The starting design is a nanobody modelled against an ArsR family transcriptional regulator from Zetaproteobacteria.

Target sequence: MELLHLFKGLADPVRLRITHLLSQRDELCVCHLTDALSLPQSTVSRHLNTLRSSGLVQAERRGKWVYYCMAHANAHVDVLSALIRQSAIADEELQQDLENLNESIC

Starting nanobody: QVQLVESGGGLVQPGGRLRLSCAASGFTFSIYDMQWYRQSPGTERELVAAIMPNDGDTDYGDSVKGRFTISRDNAKTTVYLEMNSLKPEDTATYYCSAYNPGGTYWGRGTQVTVSS

Folding the sequences together gives this model.
């Protein structure tokens, strides 16, 4: 039940915010995600693990830093990414997250 | 147009030292994570060192820890790799990389050869 796992992965406020930021960029380091969302790294990392297990995102470790991207090889993920980006246009919190990401420095 | 130009590679004897430079242009250097990678023929590219733009957090590959030092000069838009106690296993093409949420850039590389 692949599609169900994707929807379950998105059914959380924090995971939706993370997935939105990842849908807007090729890849993001965890430090930029934590900075943009203003959440503890342990919280963001836990949700990223759930997103990876759901098939929504992929991870690559580079030294002590971990980089994430949307799992683009799955066509369902591309459709969900587009849906999330469209719904985010009028969402104040999601737009604020994106503005914070644009200014993030690690 | 973004450019990353590595220099300072060459032939050196075991135990020797080299200093690599990566001159950057065409982007806002001060907000990019800067990294050095290396690759030998037939292997995957491996992280050598990384330095964050917010001044101070660094990391090193296990095989170079204690021997190599990464640093950056935002005024000169340049990142450096000081390489000490070089070993034949350090022989590789060394690549400079720049990362920011907006994208990743790569240099063309500079050859380092450690041989007696």
């Amino acid at each position: 039940m692949e599609l169900l796992h994707l929807f379950k992965g998105l059914a959380d406020p924090v995971r939706l915010r993370i997935t939105h930021l990842l849908s807007q960029r090729d890849e993001l380091c965890v430090c930029h995600l934590t900075d943009a969302l203003s959440l503890p790294q342990s919280t963001v990392s836990r949700h990223l693990n759930t997103l990876r297990s759901s098939g929504l995102v992929q991870a690559e470790r580079r030294g002590k830093w971990v980089y994430y991207c949307m799992a683009h090889a799955n066509a369902h993920v591309d459709v969900l990414s587009a849906l999330i980006r469209q719904s985010a246009i009028a969402d104040e919190e999601l737009q604020q997250d994106l503005e914070n990401l644009n200014e993030s420095i690690c | 147009q973004v450019q990353l130009v590595e220099s300072g590679g060459g032939l050196v004897q075991p135990g020797g030292r080299l200093r690599l430079s990566c001159a950057a242009s065409g982007f806002t250097f001060s907000i990019y994570d800067m990294q050095w990678y290396r690759q030998s023929p037939g292997t995957e590219r491996e992280l050598v060192a990384a330095i964050m733009p917010n001044d101070g957090d660094t990391d090193y590959g296990d095989s170079v820890k204690g021997r190599f030092t990464i640093s950056r000069d935002n005024a000169k838009t340049t990142v450096y790799l000081e390489m000490n106690s070089l070993k034949p296993e350090d022989t590789a093409t060394y690549y400079c990389s720049a990362y920011n949420p907006g994208g990743t850039y790569w240099g063309r590389g500079t050859q380092v050869t450690v041989s007696s």

Residues are numbered sequentially along each chain, not by an antibody scheme. The binder's CDR2 lies against target K64, W65, I105 and C106, while CDR1 reaches target Y67 and I105. CDR3 meets the target's E27–C29 loop along with H32, Y67 and L101. All structures and binding effects here are computed rather than measured, and they may be mistaken. Each mutant is made from, and compared with, the best design so far, called the incumbent.

## Mutant 1

Binder M52, in CDR2, rests against target W65 and C106. What does M to R at position 52 do?

Result: The predicted effect is large and positive, and this mutant becomes the incumbent. R52 keeps the same partners, so the contacts alone do not explain the gain. Arginine's flat, charged tip may suit the tryptophan ring better.

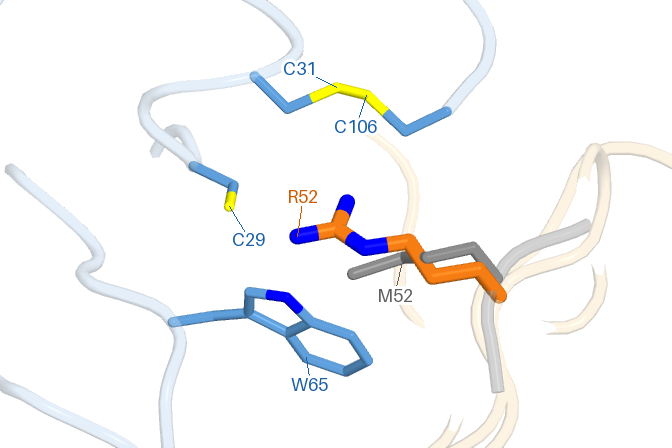
M to R at position 52, with the old side chain gray, the new one orange, and target residues including W65 and C106 blue. Each close-up shows one of several predicted models, with close polar atoms joined by dashes; the discussion ignores those that don't recur across predictions.

## Mutant 2

Binder D57 forms a salt bridge with target K64, D59 hydrogen-bonds to that lysine's backbone, and both touch target W65. In CDR3, P101 contacts target R25, L28, H32 and L101. What follows from D to E at positions 57 and 59, plus P to E at position 101?

Result: The calculation strongly disfavors the combination and finds no reliable pose. Longer acids might misalign the contacts with K64, but no single mutation can be blamed.

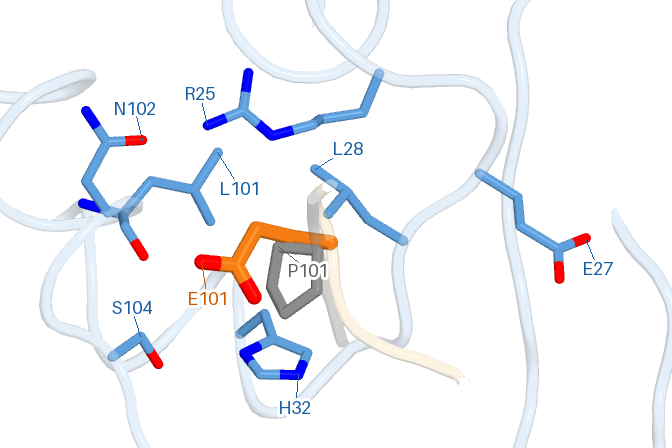
P to E at position 101, with target R25, L28, H32 and L101.

## Mutant 3

Binder Y99, in CDR3, hydrogen-bonds to the backbone of target E27 and C29 and leans on target Y67. How does Y to L at position 99 fare?

Result: The predicted effect is strongly negative, and the binder's placement becomes uncertain. Leucine lacks both the hydroxyl and the aromatic ring, which probably anchor this loop together.

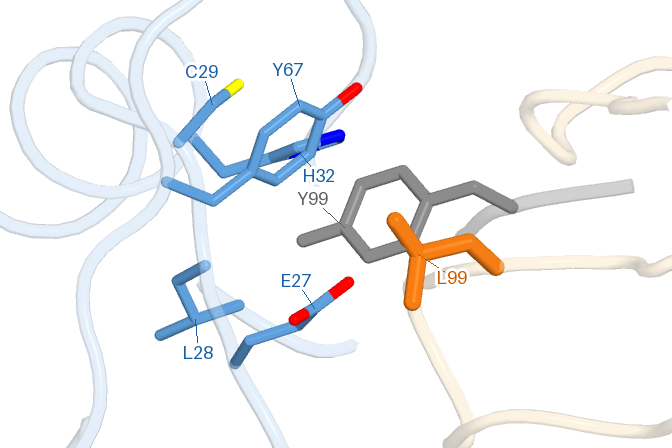
Y to L at position 99, with target E27, C29 and Y67.

## Mutant 4

Binder S30, in CDR1, has no consistent partner, R52 meets target W65 and C106, and Y99 holds target E27, C29 and Y67. What about S to I at position 30, R to K at position 52 and Y to W at position 99?

Result: This mutant is heavily disfavored, with no dependable pose. Tryptophan is bulkier than tyrosine and has no hydroxyl, a plausible cause, though the other mutations may contribute.

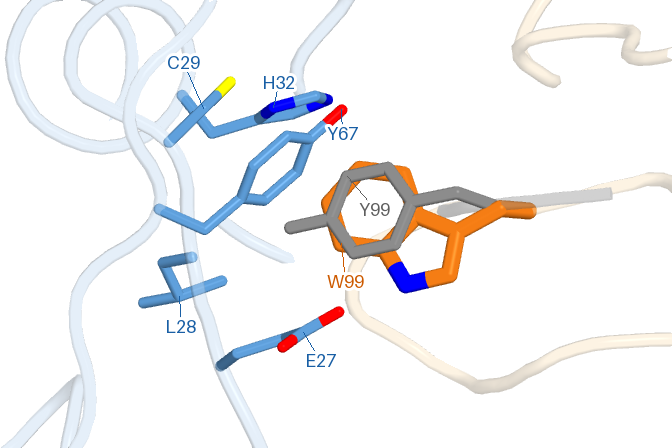
Y to W at position 99, with target E27, C29 and Y67.

## Mutant 5

Binder Q35 grazes target Y67, R52 lies against target W65 and C106, and G102 brushes target R25. What comes of Q to F at position 35, R to S at position 52 and G to D at position 102?

Result: A large negative effect is predicted, and the complex cannot be modelled with confidence. Serine may be too short to cover W65, but its effect is not isolated.

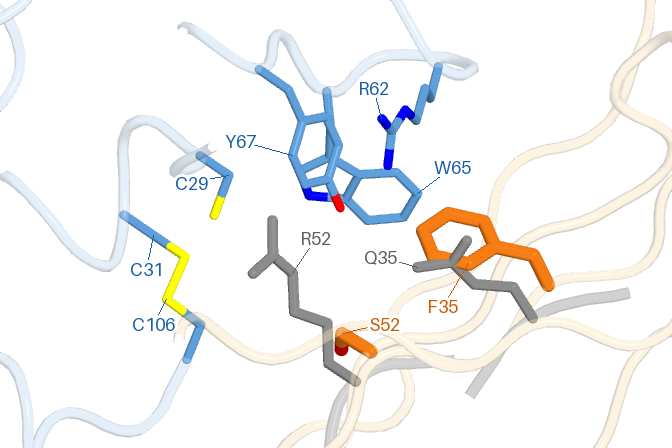
R to S at position 52 and Q to F at position 35, with target W65, Y67 and C106.

## Mutant 6

Binder S30 makes no lasting contact with the target. What does S to I at position 30 do alone?

Result: It is disfavored by the calculation. I30 also finds no steady partner, and binder Y99 loses its packing against target E27. The contacts offer no clear cause, though an exposed hydrophobic side chain may be a liability.

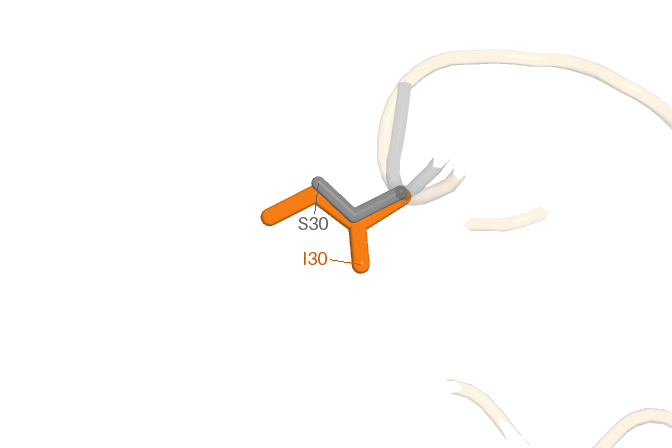
S to I at position 30, with no target residue near enough to draw.

## Mutant 7

Binder T104, in CDR3, only skims target E27. How does T to Y at position 104 compare?

Result: The predicted effect is negative. Y104 makes only glancing contact with target E27 and R62, and binder Y99 again loses its packing against E27. The ring seems to add bulk without a useful fit.

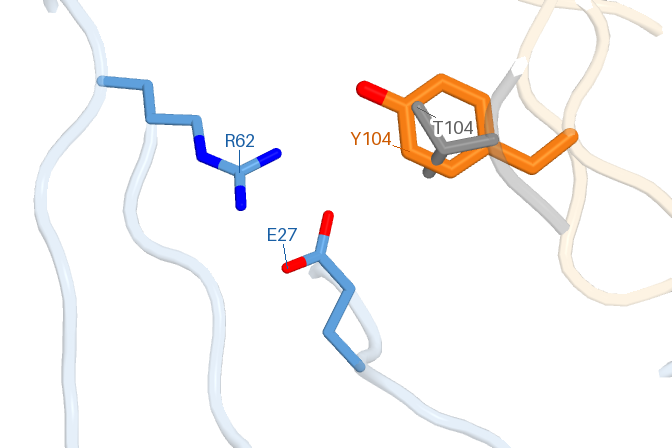
T to Y at position 104, with target E27 and R62.

## Mutant 8

Binder Y99 links the backbone of target E27 and C29 with target Y67. What happens with Y to E at position 99?

Result: The calculation strongly disfavors it, and no trustworthy pose emerges. Like leucine, glutamate cannot reproduce a ring tipped with a hydrogen-bond donor. Its charge may also repel target E27.

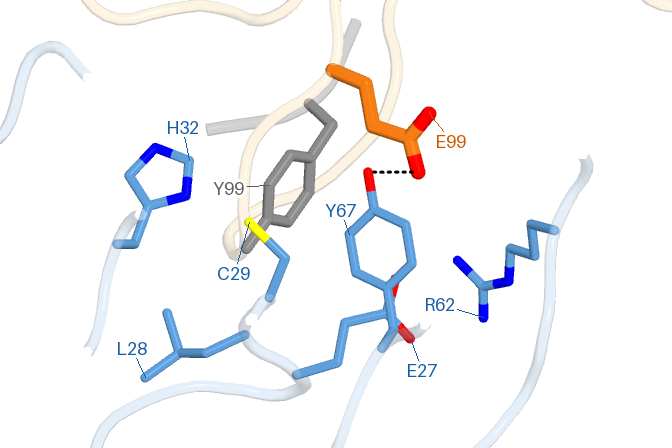
Y to E at position 99, with target E27, C29 and Y67.

## Mutant 9

Binder P101 nestles against target L28, H32 and L101, and its backbone hydrogen-bonds to target R25. What does P to E at position 101 do by itself?

Result: The predicted effect is negative. E101 gains a salt bridge with target R25 and contact with N102 but leaves L28, while binder Y99 trades packing against target E27 for H32. The new charge pair apparently cannot make up for proline's compact, nonpolar fit.

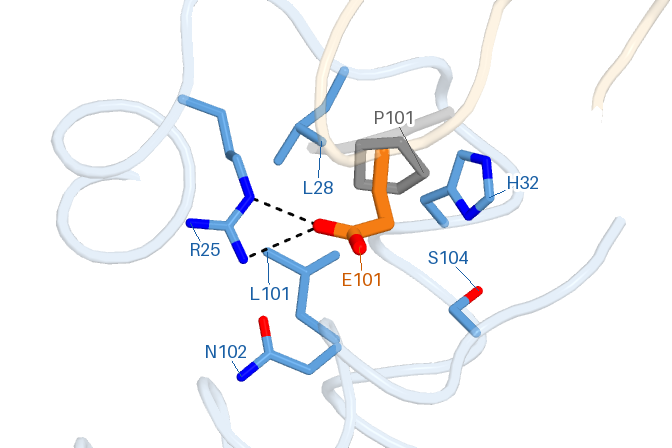
P to E at position 101, with target R25, L28, H32 and N102.

## Mutant 10

Binder N54, in CDR2, sits against the target's last residues, I105 and C106. What is the effect of N to K at position 54?

Result: Strongly favored by the calculation, this mutant becomes the incumbent, carrying R52 and K54. K54 keeps both partners and restores a backbone-to-backbone hydrogen bond with C106 that the starting design had. Its positive charge may also suit the target's terminal carboxylate. Binder Y99 loses its packing against target E27 here too, so that loss alone is a poor explanation for earlier setbacks.

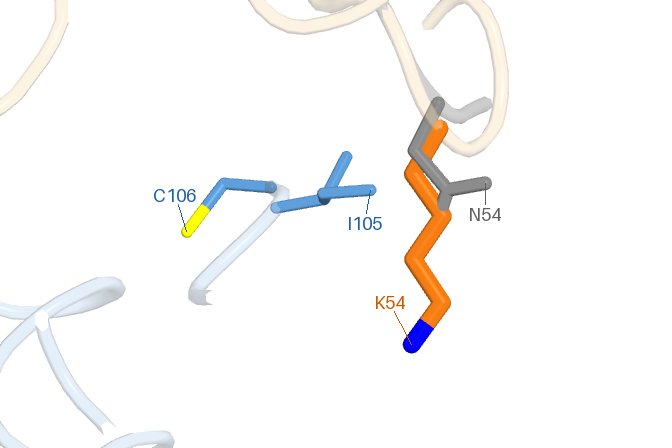
N to K at position 54, with target I105 and C106.

## Mutant 11

Binder I31 touches target I105, P53 touches target C106, and P101 meets target L28, H32 and L101. How do I to V at position 31, P to L at position 53 and P to N at position 101 fare together?

Result: The calculation disfavors them. The binder shifts, leaving V31 and L53 without stable partners. N101 hydrogen-bonds to the backbone of target L101, N102 and S104 but gives up L28. Binder F29 and Y32 gain contacts, whereas R52 loses target C106, and K54 loses both target I105 and its bond to C106. The looser hold on the target's tail probably outweighs the gains.

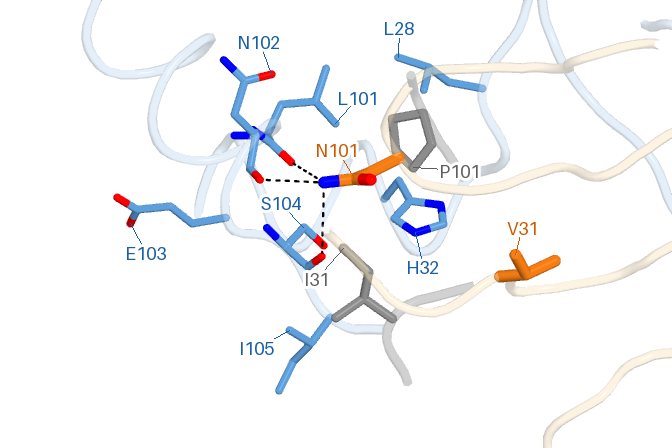
P to N at position 101 and I to V at position 31, with target H32, L101, N102 and I105.

## Mutant 12

Binder I31 and P53 rest on target I105 and C106 respectively, and D33, in CDR1, grazes target Y67. What follows from I to T at position 31, D to N at position 33 and P to A at position 53?

Result: The predicted effect is positive, and all three mutations join the incumbent. T31 keeps target I105, N33 lightly touches target H32 and C106, and A53 skims I105 and C106. These contacts do not explain the gain. Removing a negative charge near the target's terminus may help, but the credit cannot be assigned.

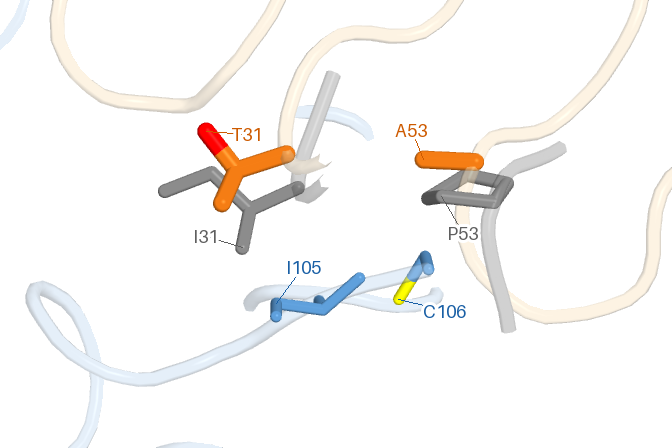
P to A at position 53 and I to T at position 31, with target I105 and C106.

## Mutant 13

Binder D59 lies along target G63, K64 and W65 and hydrogen-bonds to the K64 backbone. What does D to H at position 59 do?

Result: The predicted effect is about neutral, and the incumbent stays. H59 keeps the packing without the hydrogen bond, while binder Y99 swaps its bond to the target E27 backbone for one to H32. The aspartate's bond therefore appears dispensable.

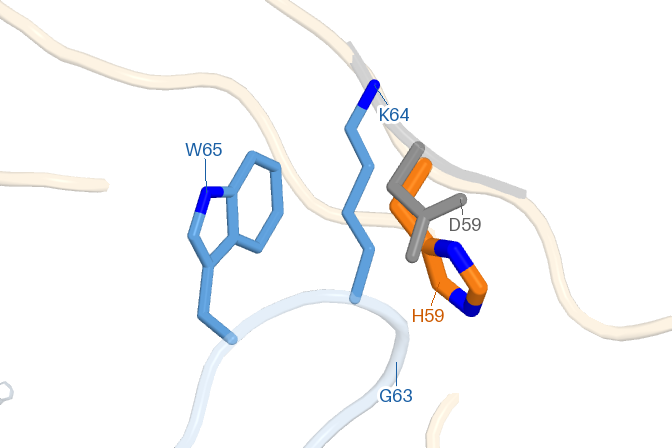
D to H at position 59, with target G63, K64 and W65.

## Mutant 14

Binder N33 makes faint contact with target H32 and C106. How does N to I at position 33 compare?

Result: It is disfavored by the calculation, although I33 settles against target C106, binder A53 gains a backbone bond to that residue, and binder R52 reaches target C31. The added contacts do not account for the outcome; this spot may prefer a polar, less bulky side chain.

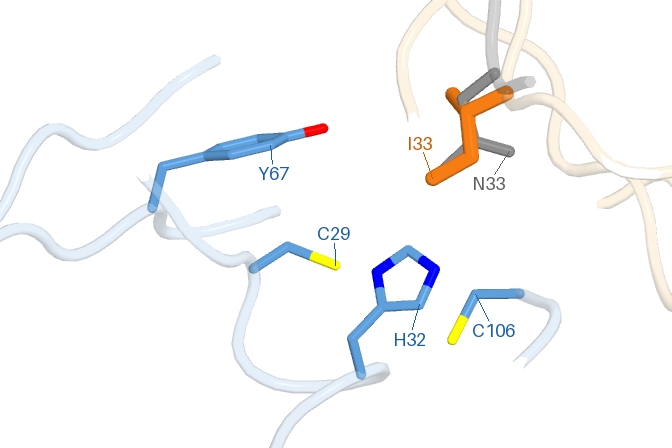
N to I at position 33, with target H32, Y67 and C106.

## Mutant 15

Binder T31 touches target I105, while D57 and D59 engage target K64 and W65. What comes of T to R at position 31, D to S at position 57 and D to R at position 59?

Result: The predicted effect is large and negative, with no convincing pose. Serine cannot form the salt bridge, and R59 could repel target K64, though the three mutations cannot be separated.

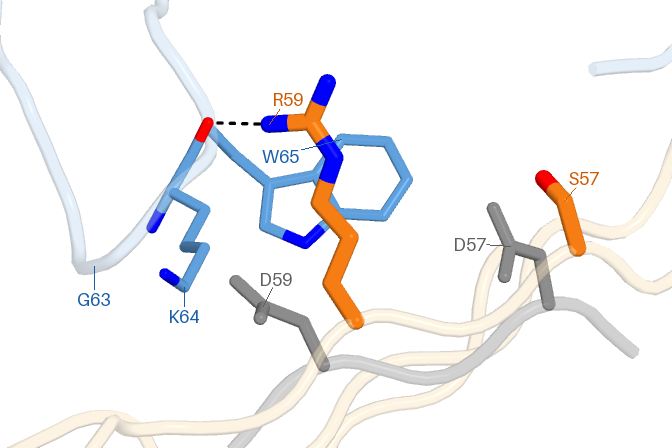
D to R at position 59 and D to S at position 57, with target G63, K64 and W65.

## Mutant 16

Binder P101 contacts target R25, L28, H32 and L101. What happens with P to R at position 101?

Result: The calculation strongly disfavors it. R101 adds hydrogen bonds to target H32, N102 and S104 but loses L28. Binder K54 loses target I105, and Y99 loses its bond to the target E27 backbone. As with glutamate and asparagine, new polar contacts seem a poor trade for proline's fit.

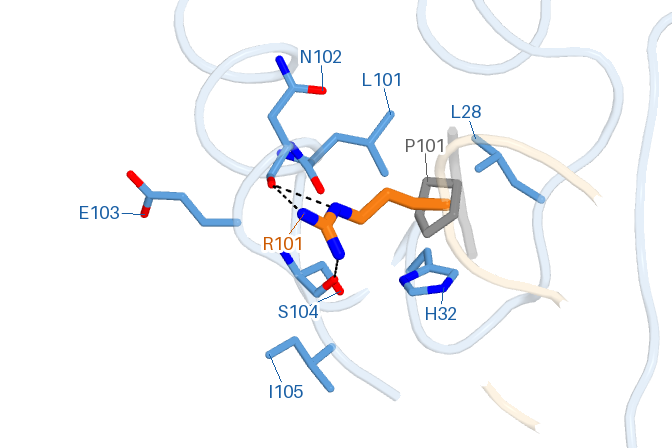
P to R at position 101, with target L28, H32, N102 and S104.

## What the predictions favor

The best design is mutant 12, strongly favored over the start by the calculation and modelled with a confident interface. It carries T31, N33, R52, A53 and K54.

Final sequence: QVQLVESGGGLVQPGGRLRLSCAASGFTFSTYNMQWYRQSPGTERELVAAIRAKDGDTDYGDSVKGRFTISRDNAKTTVYLEMNSLKPEDTATYYCSAYNPGGTYWGRGTQVTVSS

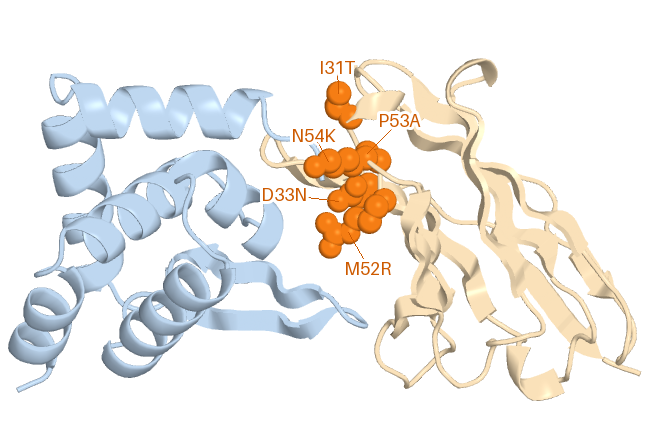
The final complex, with the target pale blue, the binder pale orange, and side chains that differ from the start as orange spheres.

In CDR2, the predictions favor long, positively charged side chains: R52 against target W65 and C106, and K54 against target I105 and C106. In CDR3, they favor tyrosine at 99, bonding to the backbone of target E27 and C29, and compact proline at 101, against target L28, H32 and L101.

Binder D57 keeps its salt bridge with target K64, though it is never tested alone, and position 59 accepts aspartate or histidine. The modest side chains of T31, N33 and A53 are favored as a set.

The predictions argue against isoleucine at binder positions 30 and 33, tyrosine at 104, and replacing Y99 or P101, even when a replacement offers new hydrogen bonds or a salt bridge.